Replacements in a minibinder against an Hpt domain-containing protein

The target is an Hpt domain-containing protein from Burkholderiales: MSHTSPSEPPIDLQVLPDLTGCDDAMRDEFLADFRVTASESRDMLRQAMDAGDAAALASAAHRIKSSARYMGAMPLGQMSERLEQAGERADLDGARALLAQWHSEWQRVDGFIAGHLGLG

The starting minibinder has 69 residues: MSDLDEIIKIIKDMDRIEKRIIERKIKRLLKKKKFKNEDEVLEKILELVKAFKKPDPKEVIEAIKKLAQ

Predicted complex (target, then binder):
Amino acid sequence: MSHTSPSEPPIDLQVLPDLTGCDDAMRDEFLADFRVTASESRDMLRQAMDAGDAAALASAAHRIKSSARYMGAMPLGQMSERLEQAGERADLDGARALLAQWHSEWQRVDGFIAGHLGLG
Amino acid sequence: MSDLDEIIKIIKDMDRIEKRIIERKIKRLLKKKKFKNEDEVLEKILELVKAFKKPDPKEVIEAIKKLAQ
């Protein structure tokens, strides 16, 4: 599946303000923090996959699913849910394909945040 | 389990982003509402943290809006 989505950005920037009432500066601080936690999740997912550890995969996917949804990264959240379900089924072959798609979406999310914050 | 104990248990299981979000919401709740006593404060905080356990962010947002009313 292509990760180019010209009609849908990787993050709905209104979700966090609707949830928290934060201003733009606070939202941007949350976005910067989310880059860190998403990168940590990427590393944990890769490590679980390398170890063949389906339970660890499901656990890491579960955590990033929640964070992604609250930050408005809905496609990443949805892909994280699919990864979680594959891990719960111990379907490591299916999880490998899903992780490749997850990684592409993570790159899209990370690049979007970097551009939004003027870090690029 | 006491309300305080349950609040602590739920928050300990949250990731860092969730903890930052819930902390902000708790602070706003405490500023906006007058409470009769500590038990009422803890009851409202527990309701708030339980809302964050809902699986759908749409449900979380709706539950939190009801608490703010």

The site is mostly helical. It offers nonpolar and aromatic target residues (L16, L19, M26, F30, F34, Y70, M71), small hydroxyl groups (T20, T37, S66, S67) and several charges (D18, D33, R63, R69). All structures and outcomes here come from computation, with nothing measured in the laboratory. Each variant is compared with the parent sequence, the best design up to that point. The first parent has no reliably predicted position on the target.

Variant 1. Changing D to L at position 15, R to I at position 16 and I to Q at position 17 is predicted to disfavor binding. These residues span the entry to binder helix 2. Neither design is placed reliably, so contacts cannot explain the loss, and the parent stays.

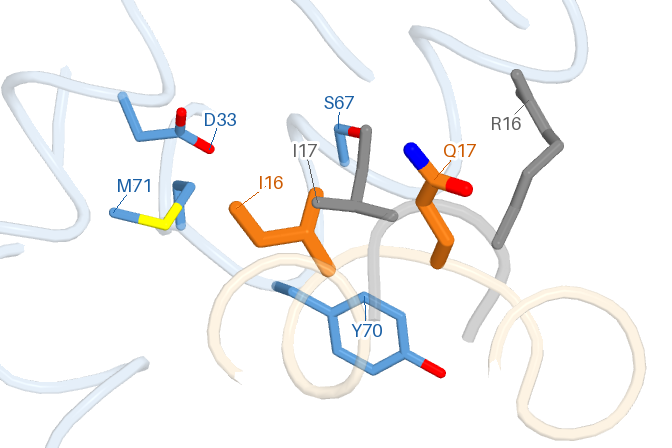
R to I at position 16 and I to Q at position 17 near target D33, S67, Y70 and M71, with the old binder overlaid on the new pose (old side chains gray, new orange, target blue). Throughout, dashed lines are the polar contacts of just the one model drawn; the text counts only contacts that most of the models share.

Variant 2. If we introduce I to R at position 21, R to E at position 28 and F to L at position 52, we expect looser binding. The replacements remove nonpolar surface and reverse a charge across binder helices 2 and 3, but the placement remains uncertain. None is kept.

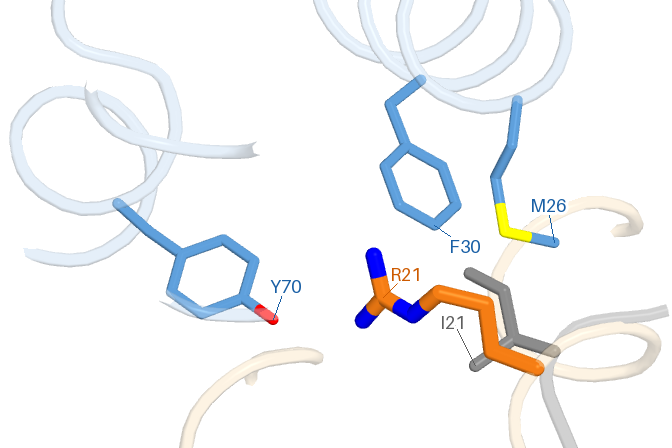
I to R at position 21 near target M26, F30 and Y70, with the old binder overlaid on the new pose.

Variant 3. Our model suggests that R to I at position 16, by itself, hinders recognition of the target. Helix 2 loses a positive charge, with no dependable structure to show why that matters. R16 stays.

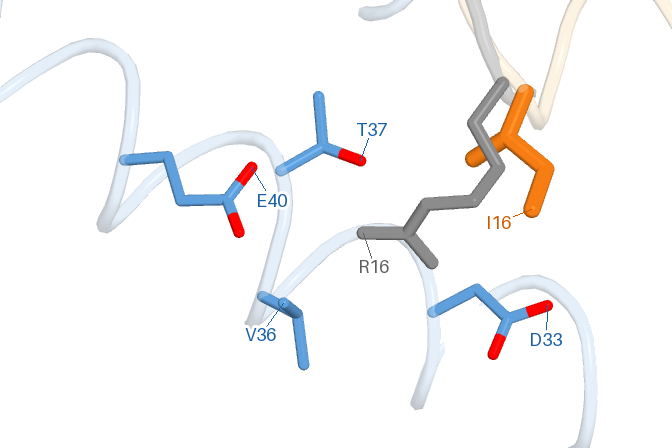
R to I at position 16 near target D33, V36, T37 and E40.

Variant 4. The likely effect of I to E at position 17 is weaker predicted binding. An acid may be unwelcome at this point in helix 2, though the complex is too uncertain to say. The parent is unchanged.

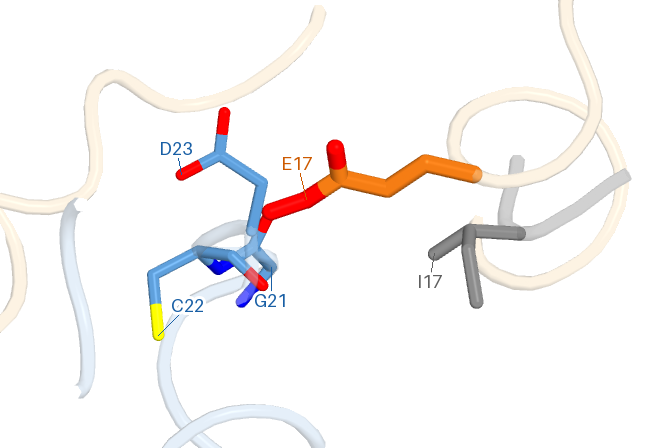
I to E at position 17 near target G21, C22 and D23, with the old binder overlaid on the new pose.

Variant 5. The variant with V to S at position 60 looks like an improvement in the prediction. The binder now takes a defined position, with S60 in helix 4 touching and hydrogen bonding to target Y70. Valine has no hydroxyl to offer, so this bond plausibly helps settle the complex. This becomes the parent sequence.

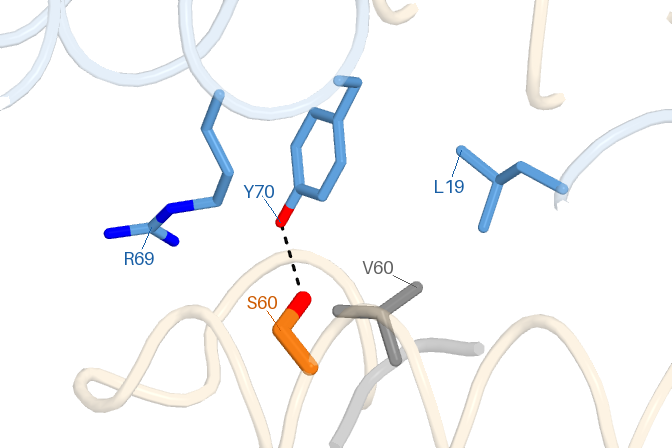
V to S at position 60 near target L19, R69 and Y70.

Variant 6. Combining R to W at position 20 with I to W at position 61 is predicted to strongly disfavor binding. In the parent, R20 lies against target F30 and forms a salt bridge with target D33, while I61 touches target L19 and Y70. The variant has no dependable placement, perhaps through lost charge or added bulk, and is dropped.

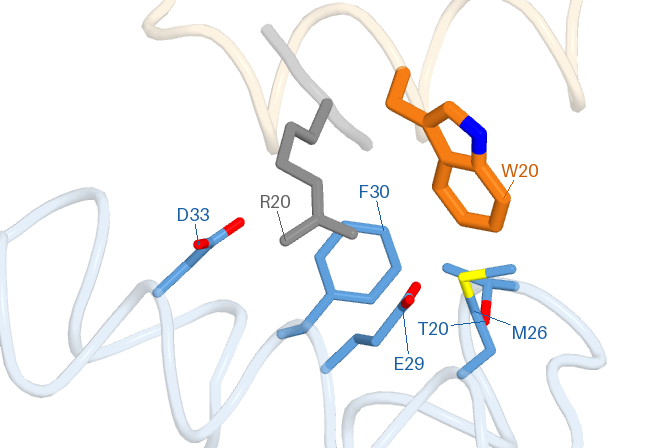
R to W at position 20 near target M26, E29, F30 and D33.

Variant 7. If we introduce R to E at position 24, we expect roughly steady binding. R24, in helix 2, hydrogen bonds to the backbone of target T20 and touches target T20 and C22. E24 meets target M26 instead, and binder P55 loses its backbone bond to target R69. The changes may offset each other, and the parent stays.

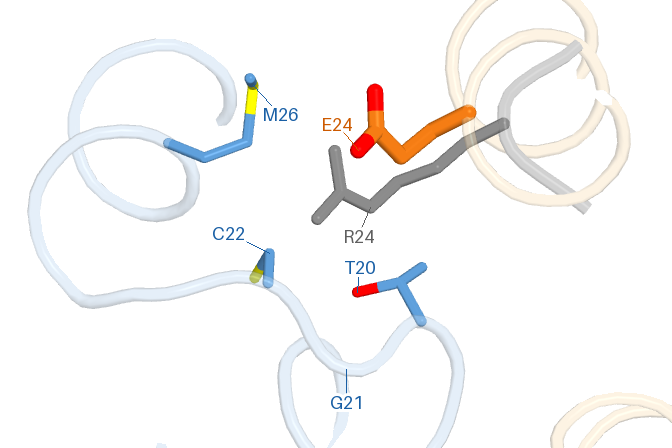
R to E at position 24 near target T20, G21, C22 and M26.

Variant 8. Our model suggests that D to V at position 15, R to Q at position 24 and K to R at position 54 together greatly hinder recognition. The parent has hydrogen bonds from D15 to target S67, from R24 to target T20, and from the K54 backbone to target R69. The variant's placement is uncertain and no single replacement can be blamed. All are discarded.

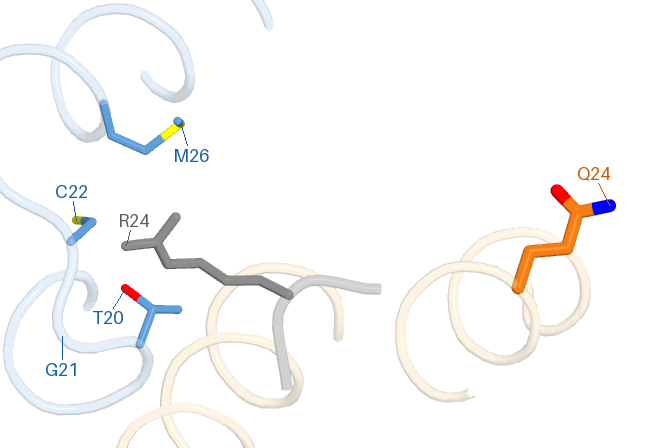
R to Q at position 24 near target T20, C22 and M26, with the variant overlaid on the parent's pose.

Variant 9. The likely effect of M to E at position 14 is that modelled binding gets weaker. M14, in the loop before helix 2, has no consistent target contact, yet the binder loses its defined position. Contacts do not explain this, and M14 stays.

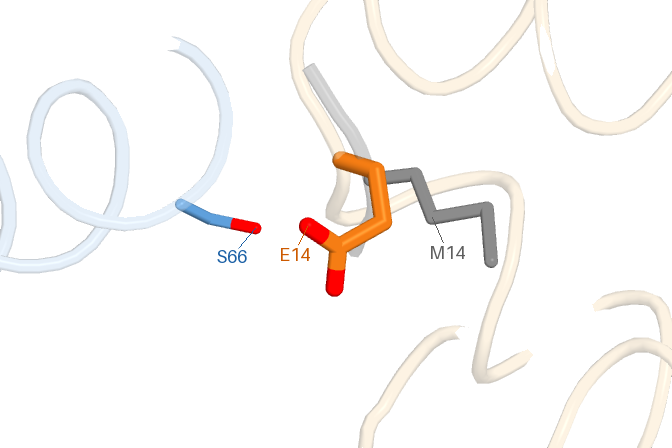
M to E at position 14 near target S66.

Variant 10. Pairing M to E at position 14 with K to E at position 65 looks like a step backward in the prediction. K65, in helix 4, rests against target D18 and L19, so an acid there might be repelled. However, E14 alone already unsettles the placement, as happens again here. Neither is kept.

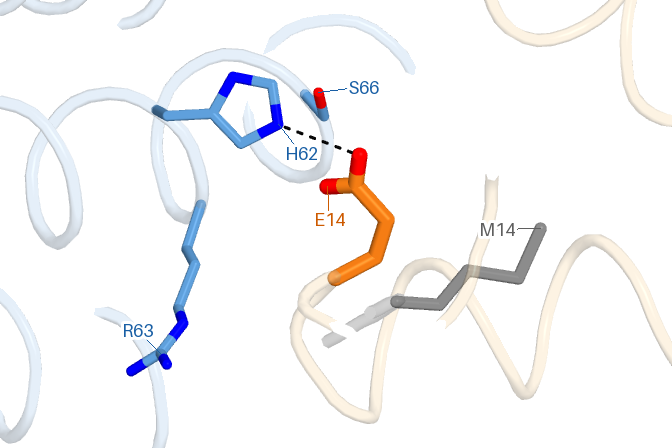
M to E at position 14 near target H62, R63 and S66.

Variant 11. Changing E to M at position 18 and I to R at position 61 is predicted to favor binding. M18, in helix 2, keeps contact with target S66 and Y70 and adds target S67. R61 stays on target L19 but trades target Y70 for D18, whose charge may suit it. Binder R16 also gains a hydrogen bond to target T37, and binder F52 reaches target L19. Both replacements carry forward, their separate effects unknown.

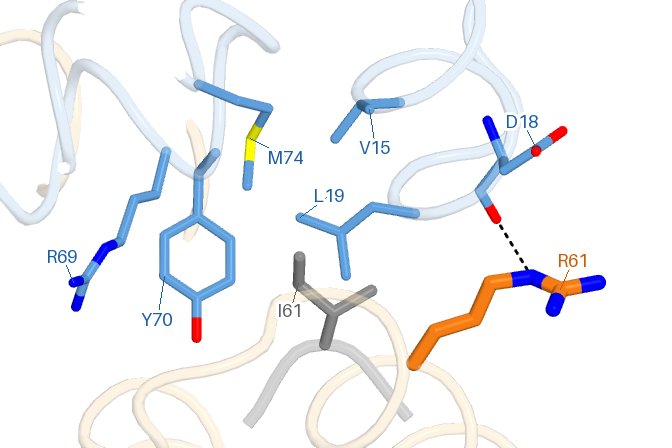
I to R at position 61 near target V15, D18, L19 and Y70.

Variant 12. If we introduce R to E at position 24 into this parent, we expect tighter binding. The residue again leaves target T20 and C22 for M26, so its own contacts do not explain the difference from variant 7. A replacement's value evidently can depend on the surrounding sequence. E24 is kept.

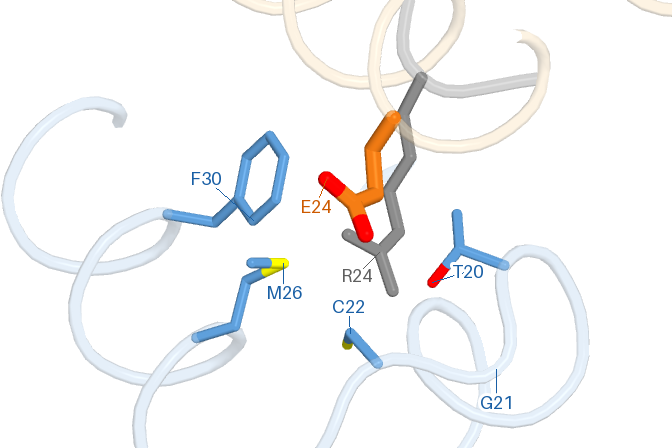
R to E at position 24 near target T20, C22, M26 and F30.

Variant 13. Our model suggests that I to T at position 17, P to G at position 55 and K to E at position 65 together enhance recognition. I17 touches target F30, D33, S67 and M71. T17 keeps the last two, adds target F34 and hydrogen bonds to target D33 and T37, so its methyl and hydroxyl appear to suit this mixed surface. In a binder loop, the G55 backbone bonds to target Y70, while position 65 has no lasting contact before or after. All three are kept.

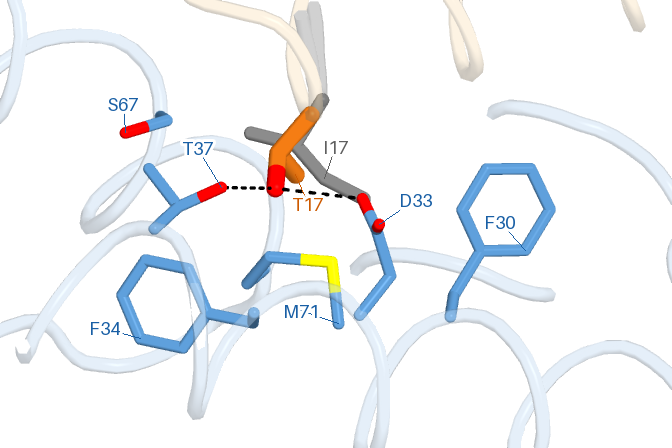
I to T at position 17 near target D33, F34, T37, S67 and M71.

Variant 14. The likely effect of M to F at position 14, K to A at position 25 and I to L at position 64 is much stronger predicted binding. M14 only grazes target R63, whereas F14 rests on target S66. A25 largely withdraws from target T20, and position 64 still just brushes target L19. Binder R28 gains hydrogen bonds to the backbone of target D18 and L19, possibly because alanine leaves room, though no replacement is tested alone. This becomes the parent.

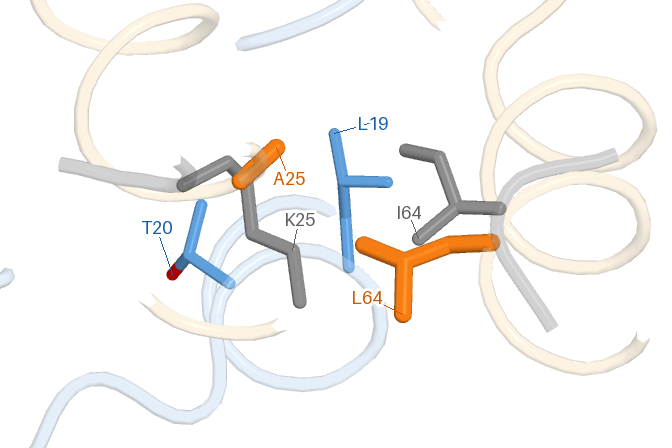
K to A at position 25 and I to L at position 64 near target L19 and T20.

Variant 15. Honestly, R to K at position 28 looks like a wash in the prediction. Lysine keeps the bond to the backbone of target L19 and the contact with target T20, but lets go of target D18 and G21. One backbone bond may be enough here. R28 stays.

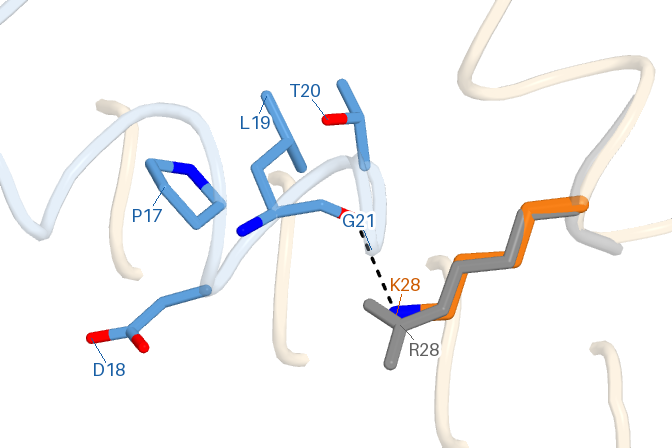
R to K at position 28 near target D18, L19, T20 and G21.

Variant 16. Changing I to H at position 21, G to K at position 55 and L to F at position 64 is predicted to strongly disfavor binding. I21 sits among target L16, F30, Y70 and M71, while the more polar histidine reaches only the two rings. K55 brings a like charge near target R63, and F64 finds no stable partner. Poorer packing and repulsion may both contribute, and the parent stays.

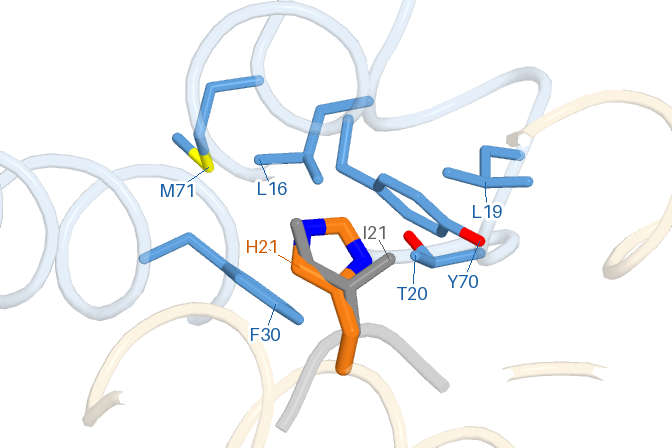
I to H at position 21 near target L16, F30, Y70 and M71.

Variant 17. If we introduce D to L at position 13, F to L at position 14 and E to D at position 24, we expect much looser binding. L13, in helix 1, gains a backbone bond to target R63, but L14 loses target S66. E24 lies against target T20, M26 and F30, whereas the shorter D24 only skims T20 and F30. Reduced reach is a plausible cause. None is kept.

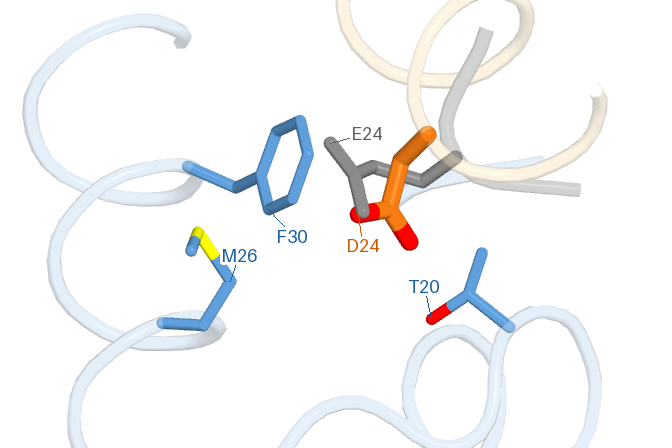
E to D at position 24 near target T20, M26 and F30.

Variant 18. Our model suggests that M to L at position 18 with D to V at position 56 hardly affects recognition. Leucine covers target S66, S67 and Y70 as methionine does. Loop position 56 bonds to target Y70 through its backbone, which valine preserves. The parent is retained.

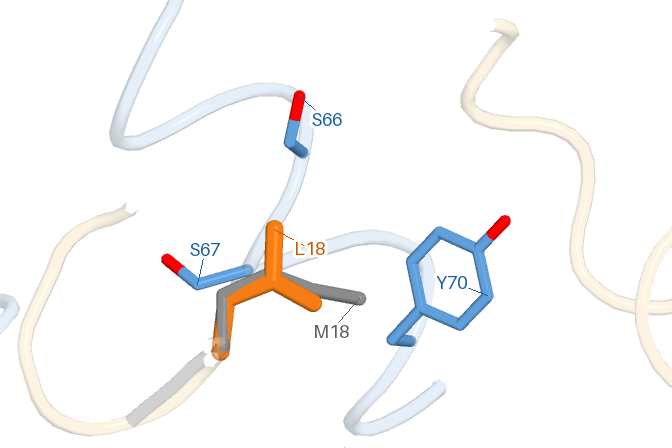
M to L at position 18 near target S66, S67 and Y70.

The best design is variant 14, with a confidently modelled interface and a far better prediction than the start: MSDLDEIIKIIKDFDRTMKRIIEEAIKRLLKKKKFKNEDEVLEKILELVKAFKKGDPKESREALEKLAQ

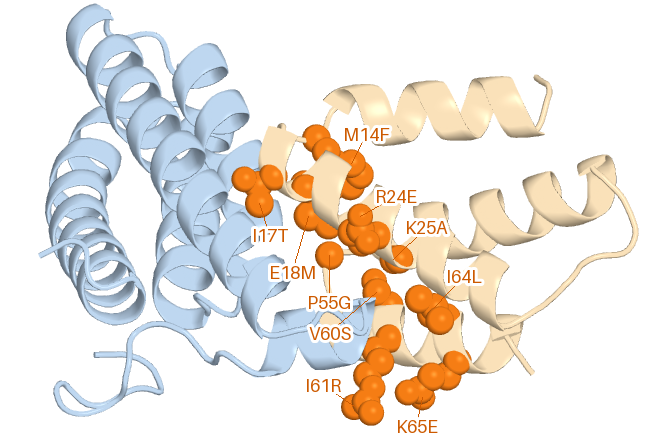
The final complex, with the target pale blue, the binder pale orange and side chains that differ from the start as orange spheres.

The predictions favor an interface carried by binder helix 2. It pairs nonpolar I21 with the target's L16, F30, Y70 and M71 cluster, small polar T17 with target D33 and T37, and positive R16 and R20 with target D33. Position 18 appears to accept methionine or leucine, position 24 suits a glutamate that reaches target M26, and position 28 takes arginine or lysine to bond with the target backbone. In the preceding loop, F14 and D15 meet target S66 and S67.

Target Y70 is the other focus, engaged by the small hydroxyl side chain of binder S60, by binder F52 and P57, and by the backbone at position 56. Nearby, binder R61 covers target D18 and L19.

The predictions disfavor acids at positions 14 and 17 and isoleucine at 16. On the less direct evidence of combined replacements, they also disfavor tryptophan at 20 and 61, polar residues at 21, aspartate at 24 and a positive charge at 55.